Engineer: The target is a viral A-type inclusion protein from Mucilaginibacter: MKKLLAAAIVSMLFFSCADPQKQEKELLDQVIAKHDSVMAKNEQVERANIQLDTLLKTGVLANNDSTATKLIKGQEEAMEKMEDWMHKFDAENKGKSHDAIMAYLTDQKKQIEAIDKDFDAVITATNNYKKSLIKK

The starting design is an 81-residue minibinder: MEIEEEIEEFLRRVERSFKRKGKRRFLRPLRRFLRVYRRMRRRMERGDLSDPEARRIFYQLLRYMIFDFFFFYKLEKAEKE

Computed backbone of the complex, before any changes:
């Protein structure tokens, strides 16, 4: 029984001999693709943030416009999350096993996907607000 | 702590790394970015920029581009090793 179990374990390891570095690279490529998705949106968010802030400070928008204030805060928070994520990302993976690298990249993918959704949300909300200004 | 010194040192390291490794596809955008950065930095130091909104947009875009370049620099360096 011990020898049969050991042979089964070794066979499972042998069946799992997919190239670990290829798996890591493929997952990293997915993380990079999401990073690139957010980067494509970031300039739009930065311009809108500064434009709304300027319109409030110059009095073109009412000082008590809570929608504009909430949008500005949301835009700044999304951009700060992205900057922090890029700064903290560990590209070296020093001392990590294959399993640790895969777990790290899976978590980082979830984080960048959440940031991507935050950017979409602030872009949509900003566009809706701008449309409401035109109808006034 | 001194963000401007860190930015310039980072950009110098990235330029040398891309040139040495033959990563030519990144050199042209990086050199254009460095030229714009240095020109705008000198103008701000002299007080030549008169439009505060344009200066704020430029600074925020510059910071964003540096984080983006640093992200890719770390990736390129890690692949070599």
């Amino acid at each position: 029984m011990k020898k049969l179990l050991a042979a089964a374990i070794v066979s499972m390891l042998f069946f799992s001999c997919a190239d670990p570095q290829k798996q890591e690279k493929e997952l990293l490529d997915q993380v990079i693709a999401k990073h690139d998705s957010v980067m494509a949106k970031n300039e739009q968010v930065e311009r809108a943030n500064i434009q709304l802030d300027t319109l409030l400070k110059t009095g073109v928008l009412a000082n008590n416009d809570s929608t504009a204030t909430k949008l500005i805060k949301g835009q700044e928070e999304a951009m700060e999350k992205m900057e922090d994520w890029m700064h903290k990302f560990d590209a070296e993976n020093k001392g990590k096993s294959h399993d640790a690298i895969m777990a790290y990249l899976t978590d980082q993918k979830k984080q960048i996907e959440a940031i991507d959704k935050d950017f979409d949300a602030v872009i949509t909300a900003t566009n809706n607000y701008k449309k409401s200004l035109i109808k006034k | 702590m001194e963000i401007e010194e860190e930015i310039e040192e980072f950009l110098r390291r990235v330029e040398r790394s891309f040139k040495r490794k033959g990563k030519r596809r990144f050199l042209r955008p990086l050199r254009r970015f460095l030229r714009v950065y240095r020109r705008m930095r000198r103008r701000m130091e002299r007080g030549d920029l008169s439009d505060p909104e344009a200066r704020r947009i430029f600074y925020q875009l510059l910071r964003y581009m540096i984080f983006d370049f640093f992200f890719f620099y770390k990736l390129e360096k890690a692949e070599k090793e």

What does the site look like?

Analyst: It is mostly helical. Target L28, I32, W85, M86 and F89 offer nonpolar surface around H35, while target D36, E43, E46 and E83 are acidic. The binder meets the site mainly with helix 3. Every structure and every effect on binding here is a computed prediction, not a measurement.

Engineer: Take the trial of D68->N. Does it bind more poorly than the starting design, more strongly, or comparably?

Analyst: Predicted binding is comparable, so the start remains our best design, the incumbent. On helix 3, both side chains hydrogen-bond to target H35 and rest against M39, and asparagine also reaches target M86. The negative charge appears dispensable.

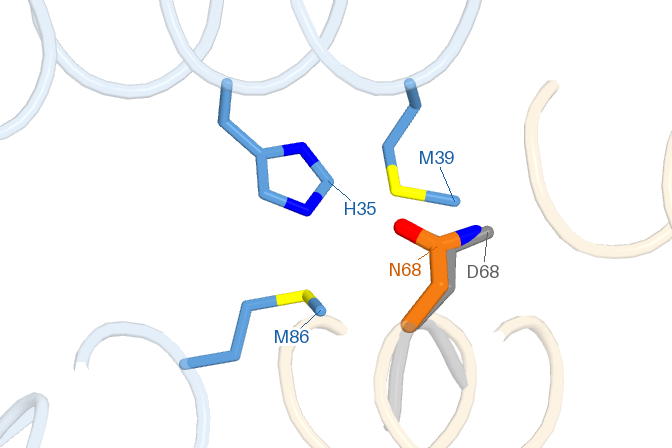
D68->N beside target H35, M39 and M86, with the old side chain gray, the new one orange and target residues blue. The close-ups each come from a single predicted structure, whose polar contacts are dashed; the text follows the consensus of the predictions, so the two can differ.

Engineer: Is Q60->A a gain-of-affinity substitution?

Analyst: Yes, predicted affinity improves greatly, and this becomes the incumbent. The helix 3 glutamine only grazes target E46 and I50, whereas alanine sits against E46. A smaller side chain may let the helices settle closer. Binder E81 also loses its proximity to the similarly charged target E92.

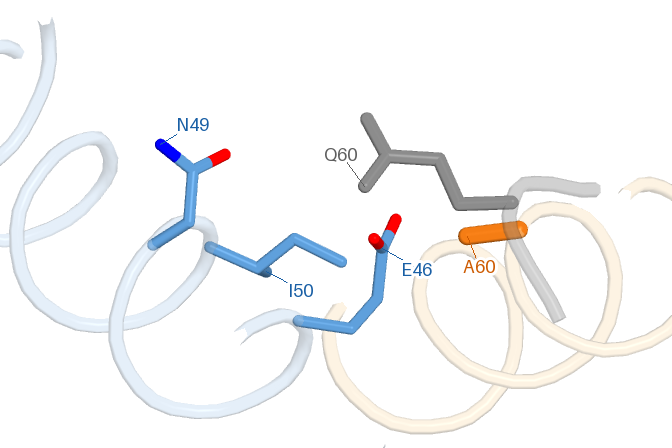
Q60->A with target E46, N49 and I50.

Engineer: Would swapping the incumbent for the L61->K variant improve our hit?

Analyst: No, it is a large predicted setback. This helix 3 position shifts its contact from target E43 to E46, but lysine forms no salt bridge. Binder R28 and R32 also lose their bridges to target D36. Despite the nearby acids, the position seems to need nonpolar packing.

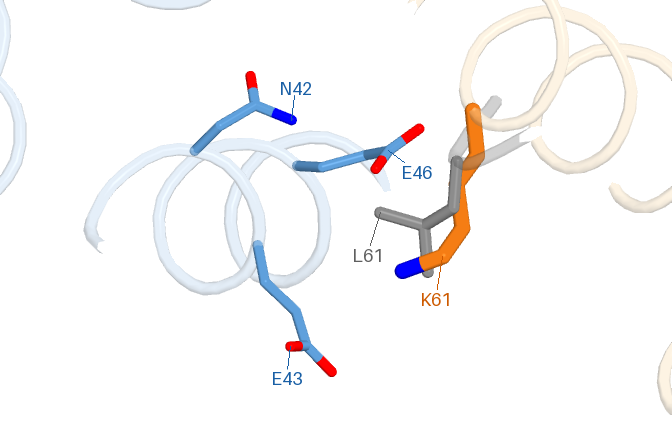
L61->K with target N42, E43 and E46.

Engineer: Describe the change in predicted affinity from F71->A.

Analyst: It falls sharply. The phenylalanine on helix 3 nestles among target I32, H35, W85 and F89, and with alanine the binder cannot be placed reliably. A methyl group probably leaves too much of that patch uncovered.

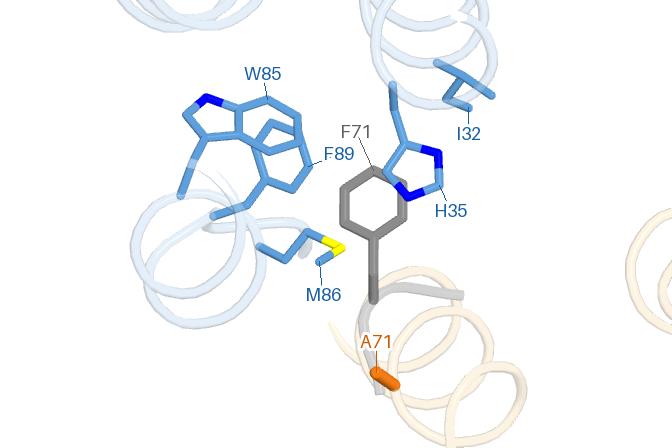
F71->A laid onto the earlier pose, with target I32, H35, W85, M86 and F89.

Engineer: True or false: A60->L + Y64->F + F67->R makes a weaker binder.

Analyst: True, it is predicted to be weaker. All three lie on helix 3. Leucine adds contact with target I50 and arginine hydrogen-bonds to target H87, but removing the tyrosine hydroxyl costs a hydrogen bond to the target M79 backbone. Binder L61 also leaves target E43. No single substitution can be blamed.

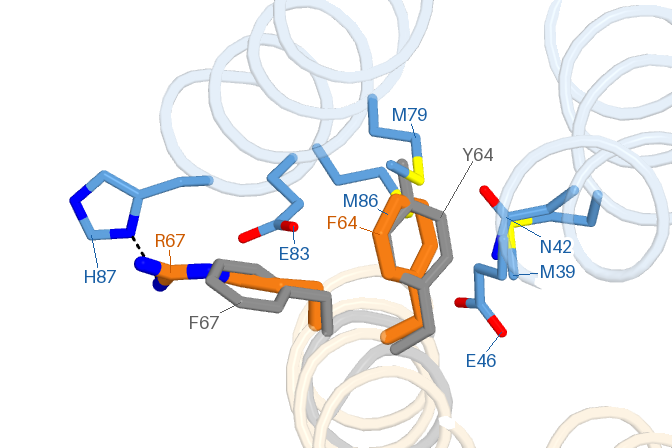
Y64->F + F67->R with target M39, N42, M79, E83, M86 and H87.

Engineer: Would a colleague be right to rank R28->V + R32->I + R56->L below the incumbent, or not?

Analyst: Yes, predicted binding is far poorer. Binder R28 and R32 on helix 2 form salt bridges with target D36, and binder R56 on helix 3 with target D53. The variant has no dependable pose, plausibly because nonpolar side chains cannot replace that charge pairing.

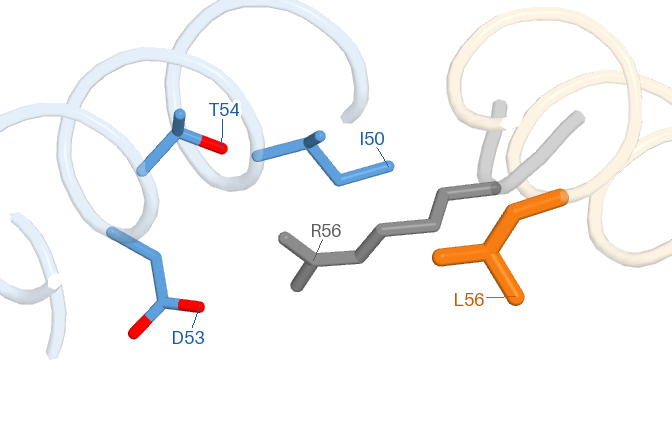
R56->L laid onto the earlier pose, with target I50, D53 and T54.

Engineer: Does E53->K + F71->A + K74->E bring a gain in affinity?

Analyst: No, computed affinity drops steeply, and the binder's placement becomes uncertain. On helix 3, E53 only skims the target, but K74 hydrogen-bonds to the backbone of target M86, H87 and F89. Glutamate cannot donate such bonds. Still, F71->A is very damaging alone, so the cost of the other substitutions is unknown.

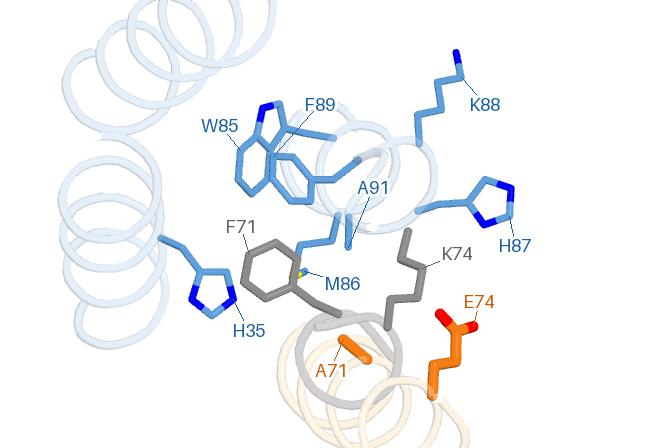
K74->E + F71->A laid onto the earlier pose, with target H35, W85, M86, H87 and F89.

Engineer: Would moving to E6->R + E81->Q improve our hit?

Analyst: Yes, it is a predicted improvement and the new incumbent. Position 6 on helix 1 makes no lasting target contact either way, and Q81, at the binder's tail, merely brushes target E92. The contacts don't explain the gain, though a more positive binder may suit this acidic site.

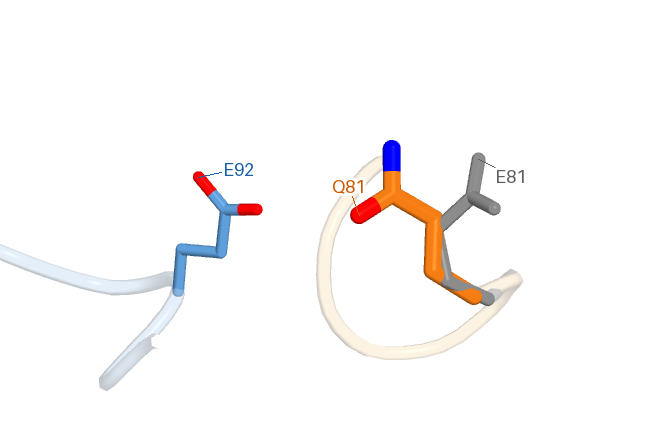
E81->Q with target E92.

Engineer: How does predicted affinity respond to R43->E + F71->W?

Analyst: It falls a long way. On helix 2, glutamate turns a like-charge pairing with target R47 into a salt bridge. Tryptophan keeps the phenylalanine's partners and adds target I32, while binder F67 loses target H87. These mostly attractive contacts don't explain the fall. The larger ring may fit poorly, but its effect is not isolated.

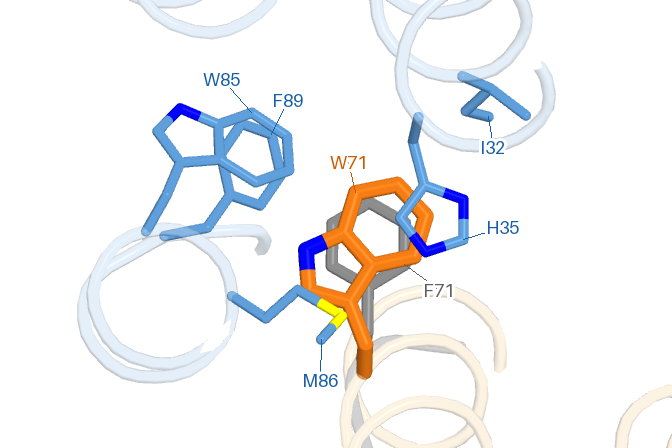
F71->W with target I32, H35, W85, M86 and F89.

Engineer: True or false: R32->A + D48->E + D68->E weakens binding.

Analyst: True, modelled binding is much weaker. Binder position 32 loses its contact with target M39, and loop position 48 its faint touch on target Q51. Binder E68 still lies against target H35 but no longer hydrogen-bonds to it. The extra methylene may spoil that geometry, although the substitutions cannot be separated here.

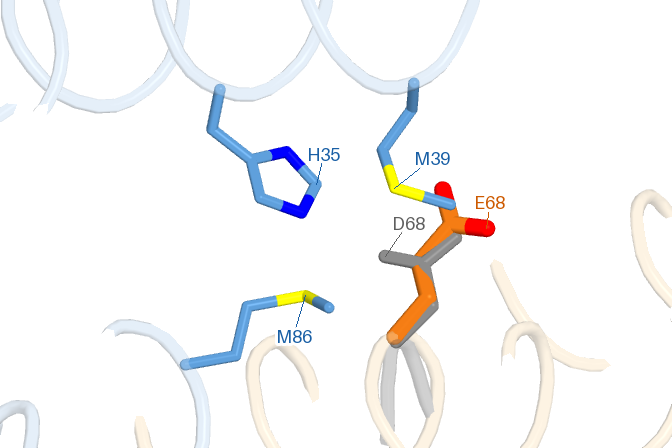
D68->E with target H35, M39 and M86.

Engineer: Does R28->I + R56->Q + F58->K bind more poorly than the incumbent, or at least as well?

Analyst: Far more poorly, by prediction, and in a different pose. Binder position 28 gives up its salt bridge to target D36, and the isoleucine occupies target H35, W85, M86 and F89, the patch binder F71 covers in the incumbent. On helix 3, Q56 loses the arginine's contacts, and position 58 has no steady ones either way. The new nonpolar residue may encourage a competing arrangement.

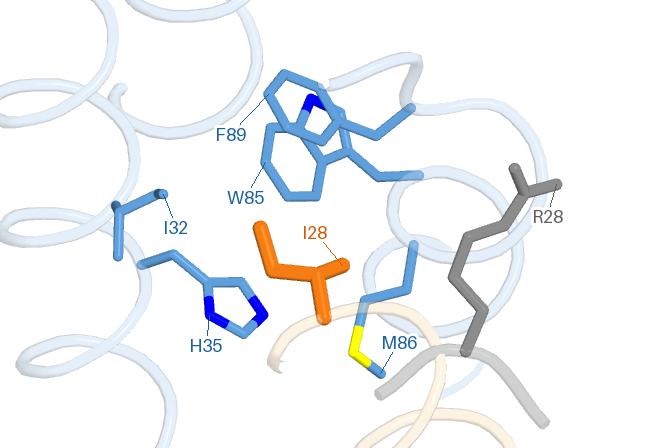
R28->I with the old binder laid onto the new pose, beside target I32, H35, W85, M86 and F89.

Engineer: Is L75->N a gain-of-affinity substitution?

Analyst: No, it greatly reduces predicted affinity, and no trustworthy pose emerges. The leucine, late in helix 3, covers target L28, I32 and A91. A polar amide is probably a poor partner for those hydrocarbon side chains.

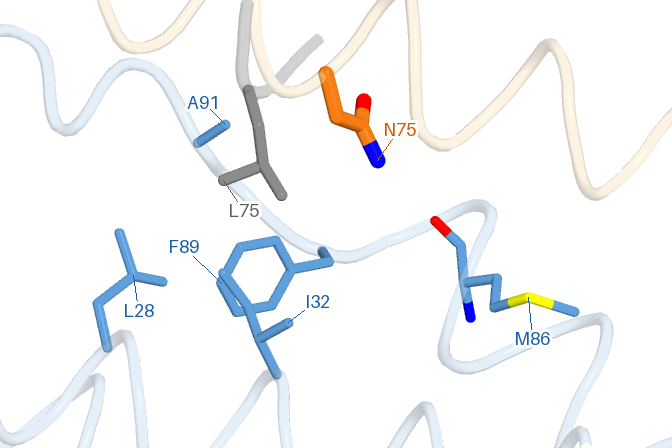
L75->N laid onto the earlier pose, with target L28, I32, F89 and A91.

Engineer: Would swapping the incumbent for the R63->K variant help?

Analyst: No, it is a predicted setback. Both helix 3 side chains form a salt bridge with target E83, so the contacts don't explain it. Arginine's broad guanidinium group may simply hold the carboxylate better.

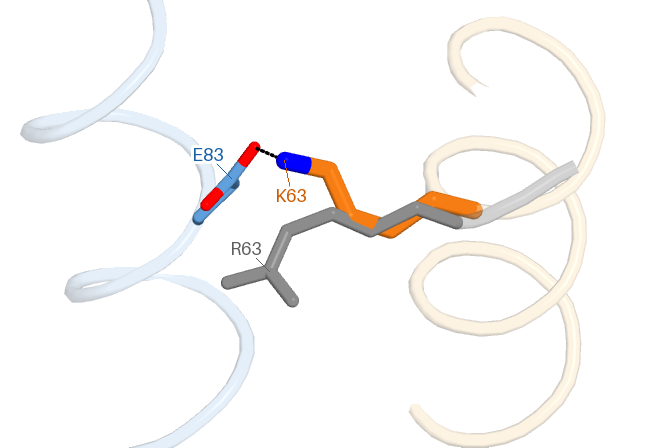
R63->K with target E83.

Engineer: Describe what L75->F does to predicted affinity.

Analyst: It falls heavily. The ring keeps target L28 and A91 but trades I32 for F89, and binder V36 and R43 lose their packing against target E43 and R47. Taken with the asparagine result, this suggests that position 75 needs leucine's shape as well as its hydrophobicity.

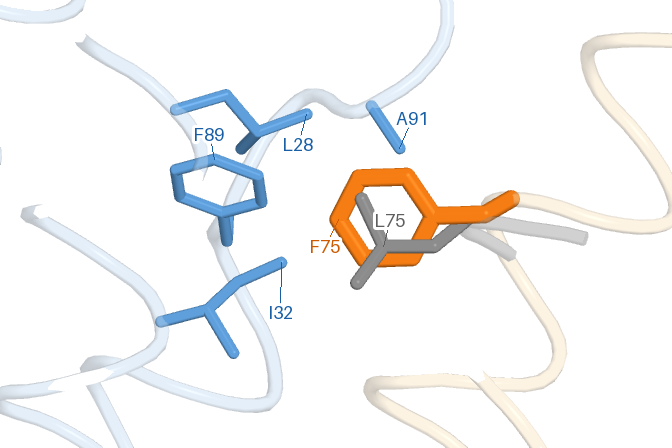
L75->F with target L28, I32, F89 and A91.

Engineer: True or false: R56->Q + Y64->R + F67->L makes a weaker binder.

Analyst: False, it is predicted to be stronger and becomes the incumbent. Binder Q56 keeps target I50, shedding both the bridge to target D53 and the like charge near target K57. Binder R64 gives up much of the tyrosine's packing, but keeps the hydrogen bond to the target M79 backbone and pairs with target E46. Binder L67 retains only target E83, and binder R39 gains a bridge to target E43. Better charge matching may outweigh the lost packing, though no substitution earns the credit alone.

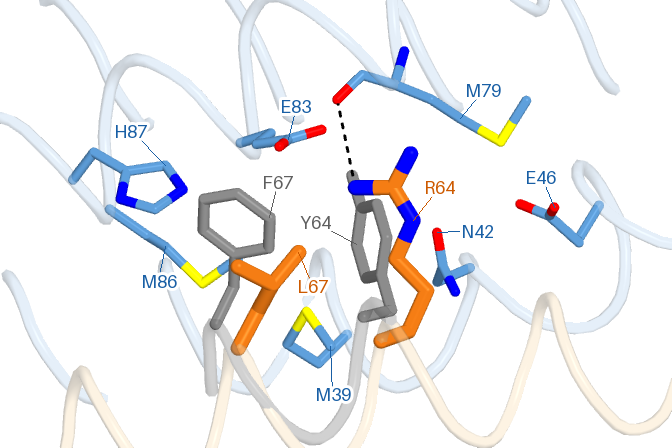
Y64->R + F67->L with target N42, E46, M79, E83, M86 and H87.

Engineer: In your opinion, does F10->Y + L30->V + I57->M bind more poorly than the incumbent?

Analyst: No, predicted binding is comparable, and the incumbent stays. Positions 10 and 30, on helices 1 and 2, have no persistent target contact. On helix 3, methionine keeps target R47 and I50 and extends to E43 and E46. The binder also gains contact with target Q51, but its R39 bridge and the L61 contact with target E46 disappear. Gains and losses may cancel.

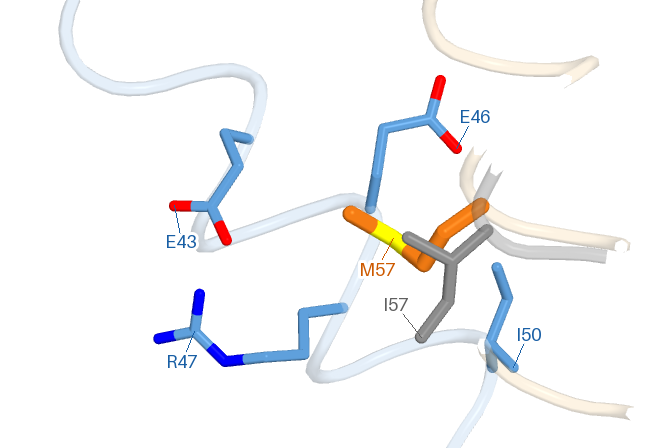
I57->M with target E43, E46, R47 and I50.

Engineer: Is D48->E alone a gain-of-affinity substitution?

Analyst: No, predicted affinity is essentially unchanged, and it is not kept. Neither loop side chain engages the target steadily. That suggests the earlier loss involving D48->E owes more to R32->A or D68->E, though the incumbent differs.

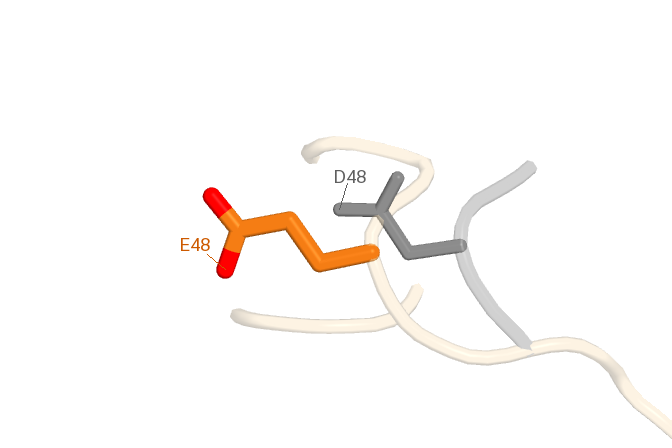
D48->E, with no target residue close enough to draw.

Engineer: Would adopting L61->Q + L75->K + A78->G improve our hit?

Analyst: No, it is a severe predicted setback, with no reliable pose. In the incumbent, L61 lies against target E43 and E46, binder L75 against target L28 and I32, and binder A78 against target A91 and E92. Polar replacements probably undermine that packing, and glycine may loosen helix 3.

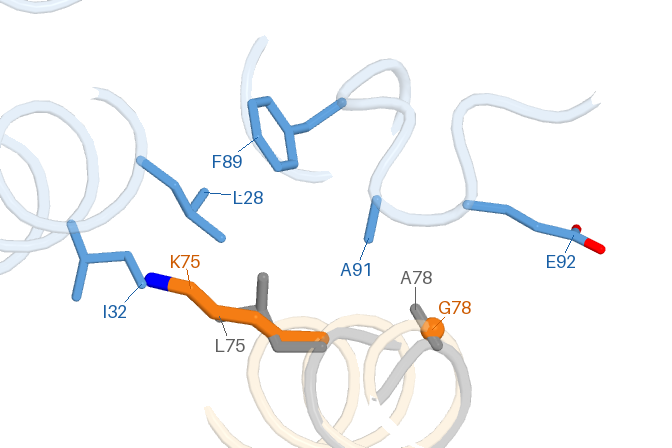
L75->K + A78->G laid onto the earlier pose, with target L28, I32, F89, A91 and E92.

Engineer: Which design comes out best overall?

Analyst: The one carrying E6->R + R56->Q + Q60->A + Y64->R + F67->L + E81->Q. It is predicted to bind far better than the start, with a confidently modelled interface: MEIEERIEEFLRRVERSFKRKGKRRFLRPLRRFLRVYRRMRRRMERGDLSDPEARQIFYALLRRMILDFFFFYKLEKAEKQ

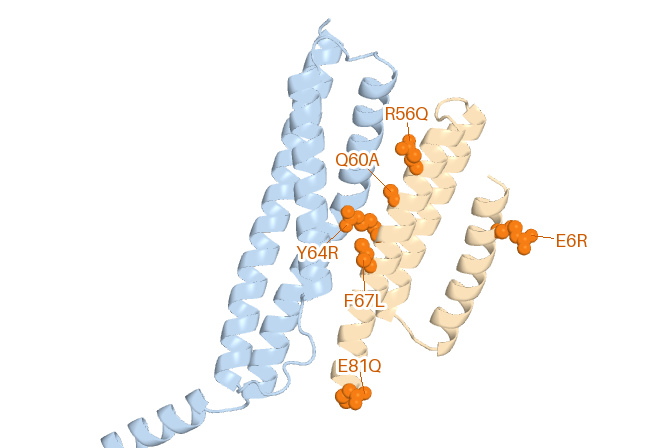
The final complex, with the target pale blue, the binder pale orange and side chains that differ from the start as orange spheres.

Engineer: What does this target want from a binder?

Analyst: The predictions favor a helix that covers the nonpolar patch with phenylalanine at binder position 71 and leucine at 75, alongside K74 bonding to the target backbone. They favor small alanine at 60, leucine at 61, and aspartate or asparagine at 68 to hydrogen-bond with target H35. Arginine suits the target's acids: at 63 facing E83 and, as part of a combination with binder Q56 and L67, at 64 facing target E46. Binder helix 2 adds R39 opposite target E43.

They disfavor alanine at 71, asparagine or phenylalanine at 75, and lysine at 61 or 63. Combinations that strip the arginines from 28 or 32, lengthen 68 or enlarge 71 also fare badly, although those effects are not isolated.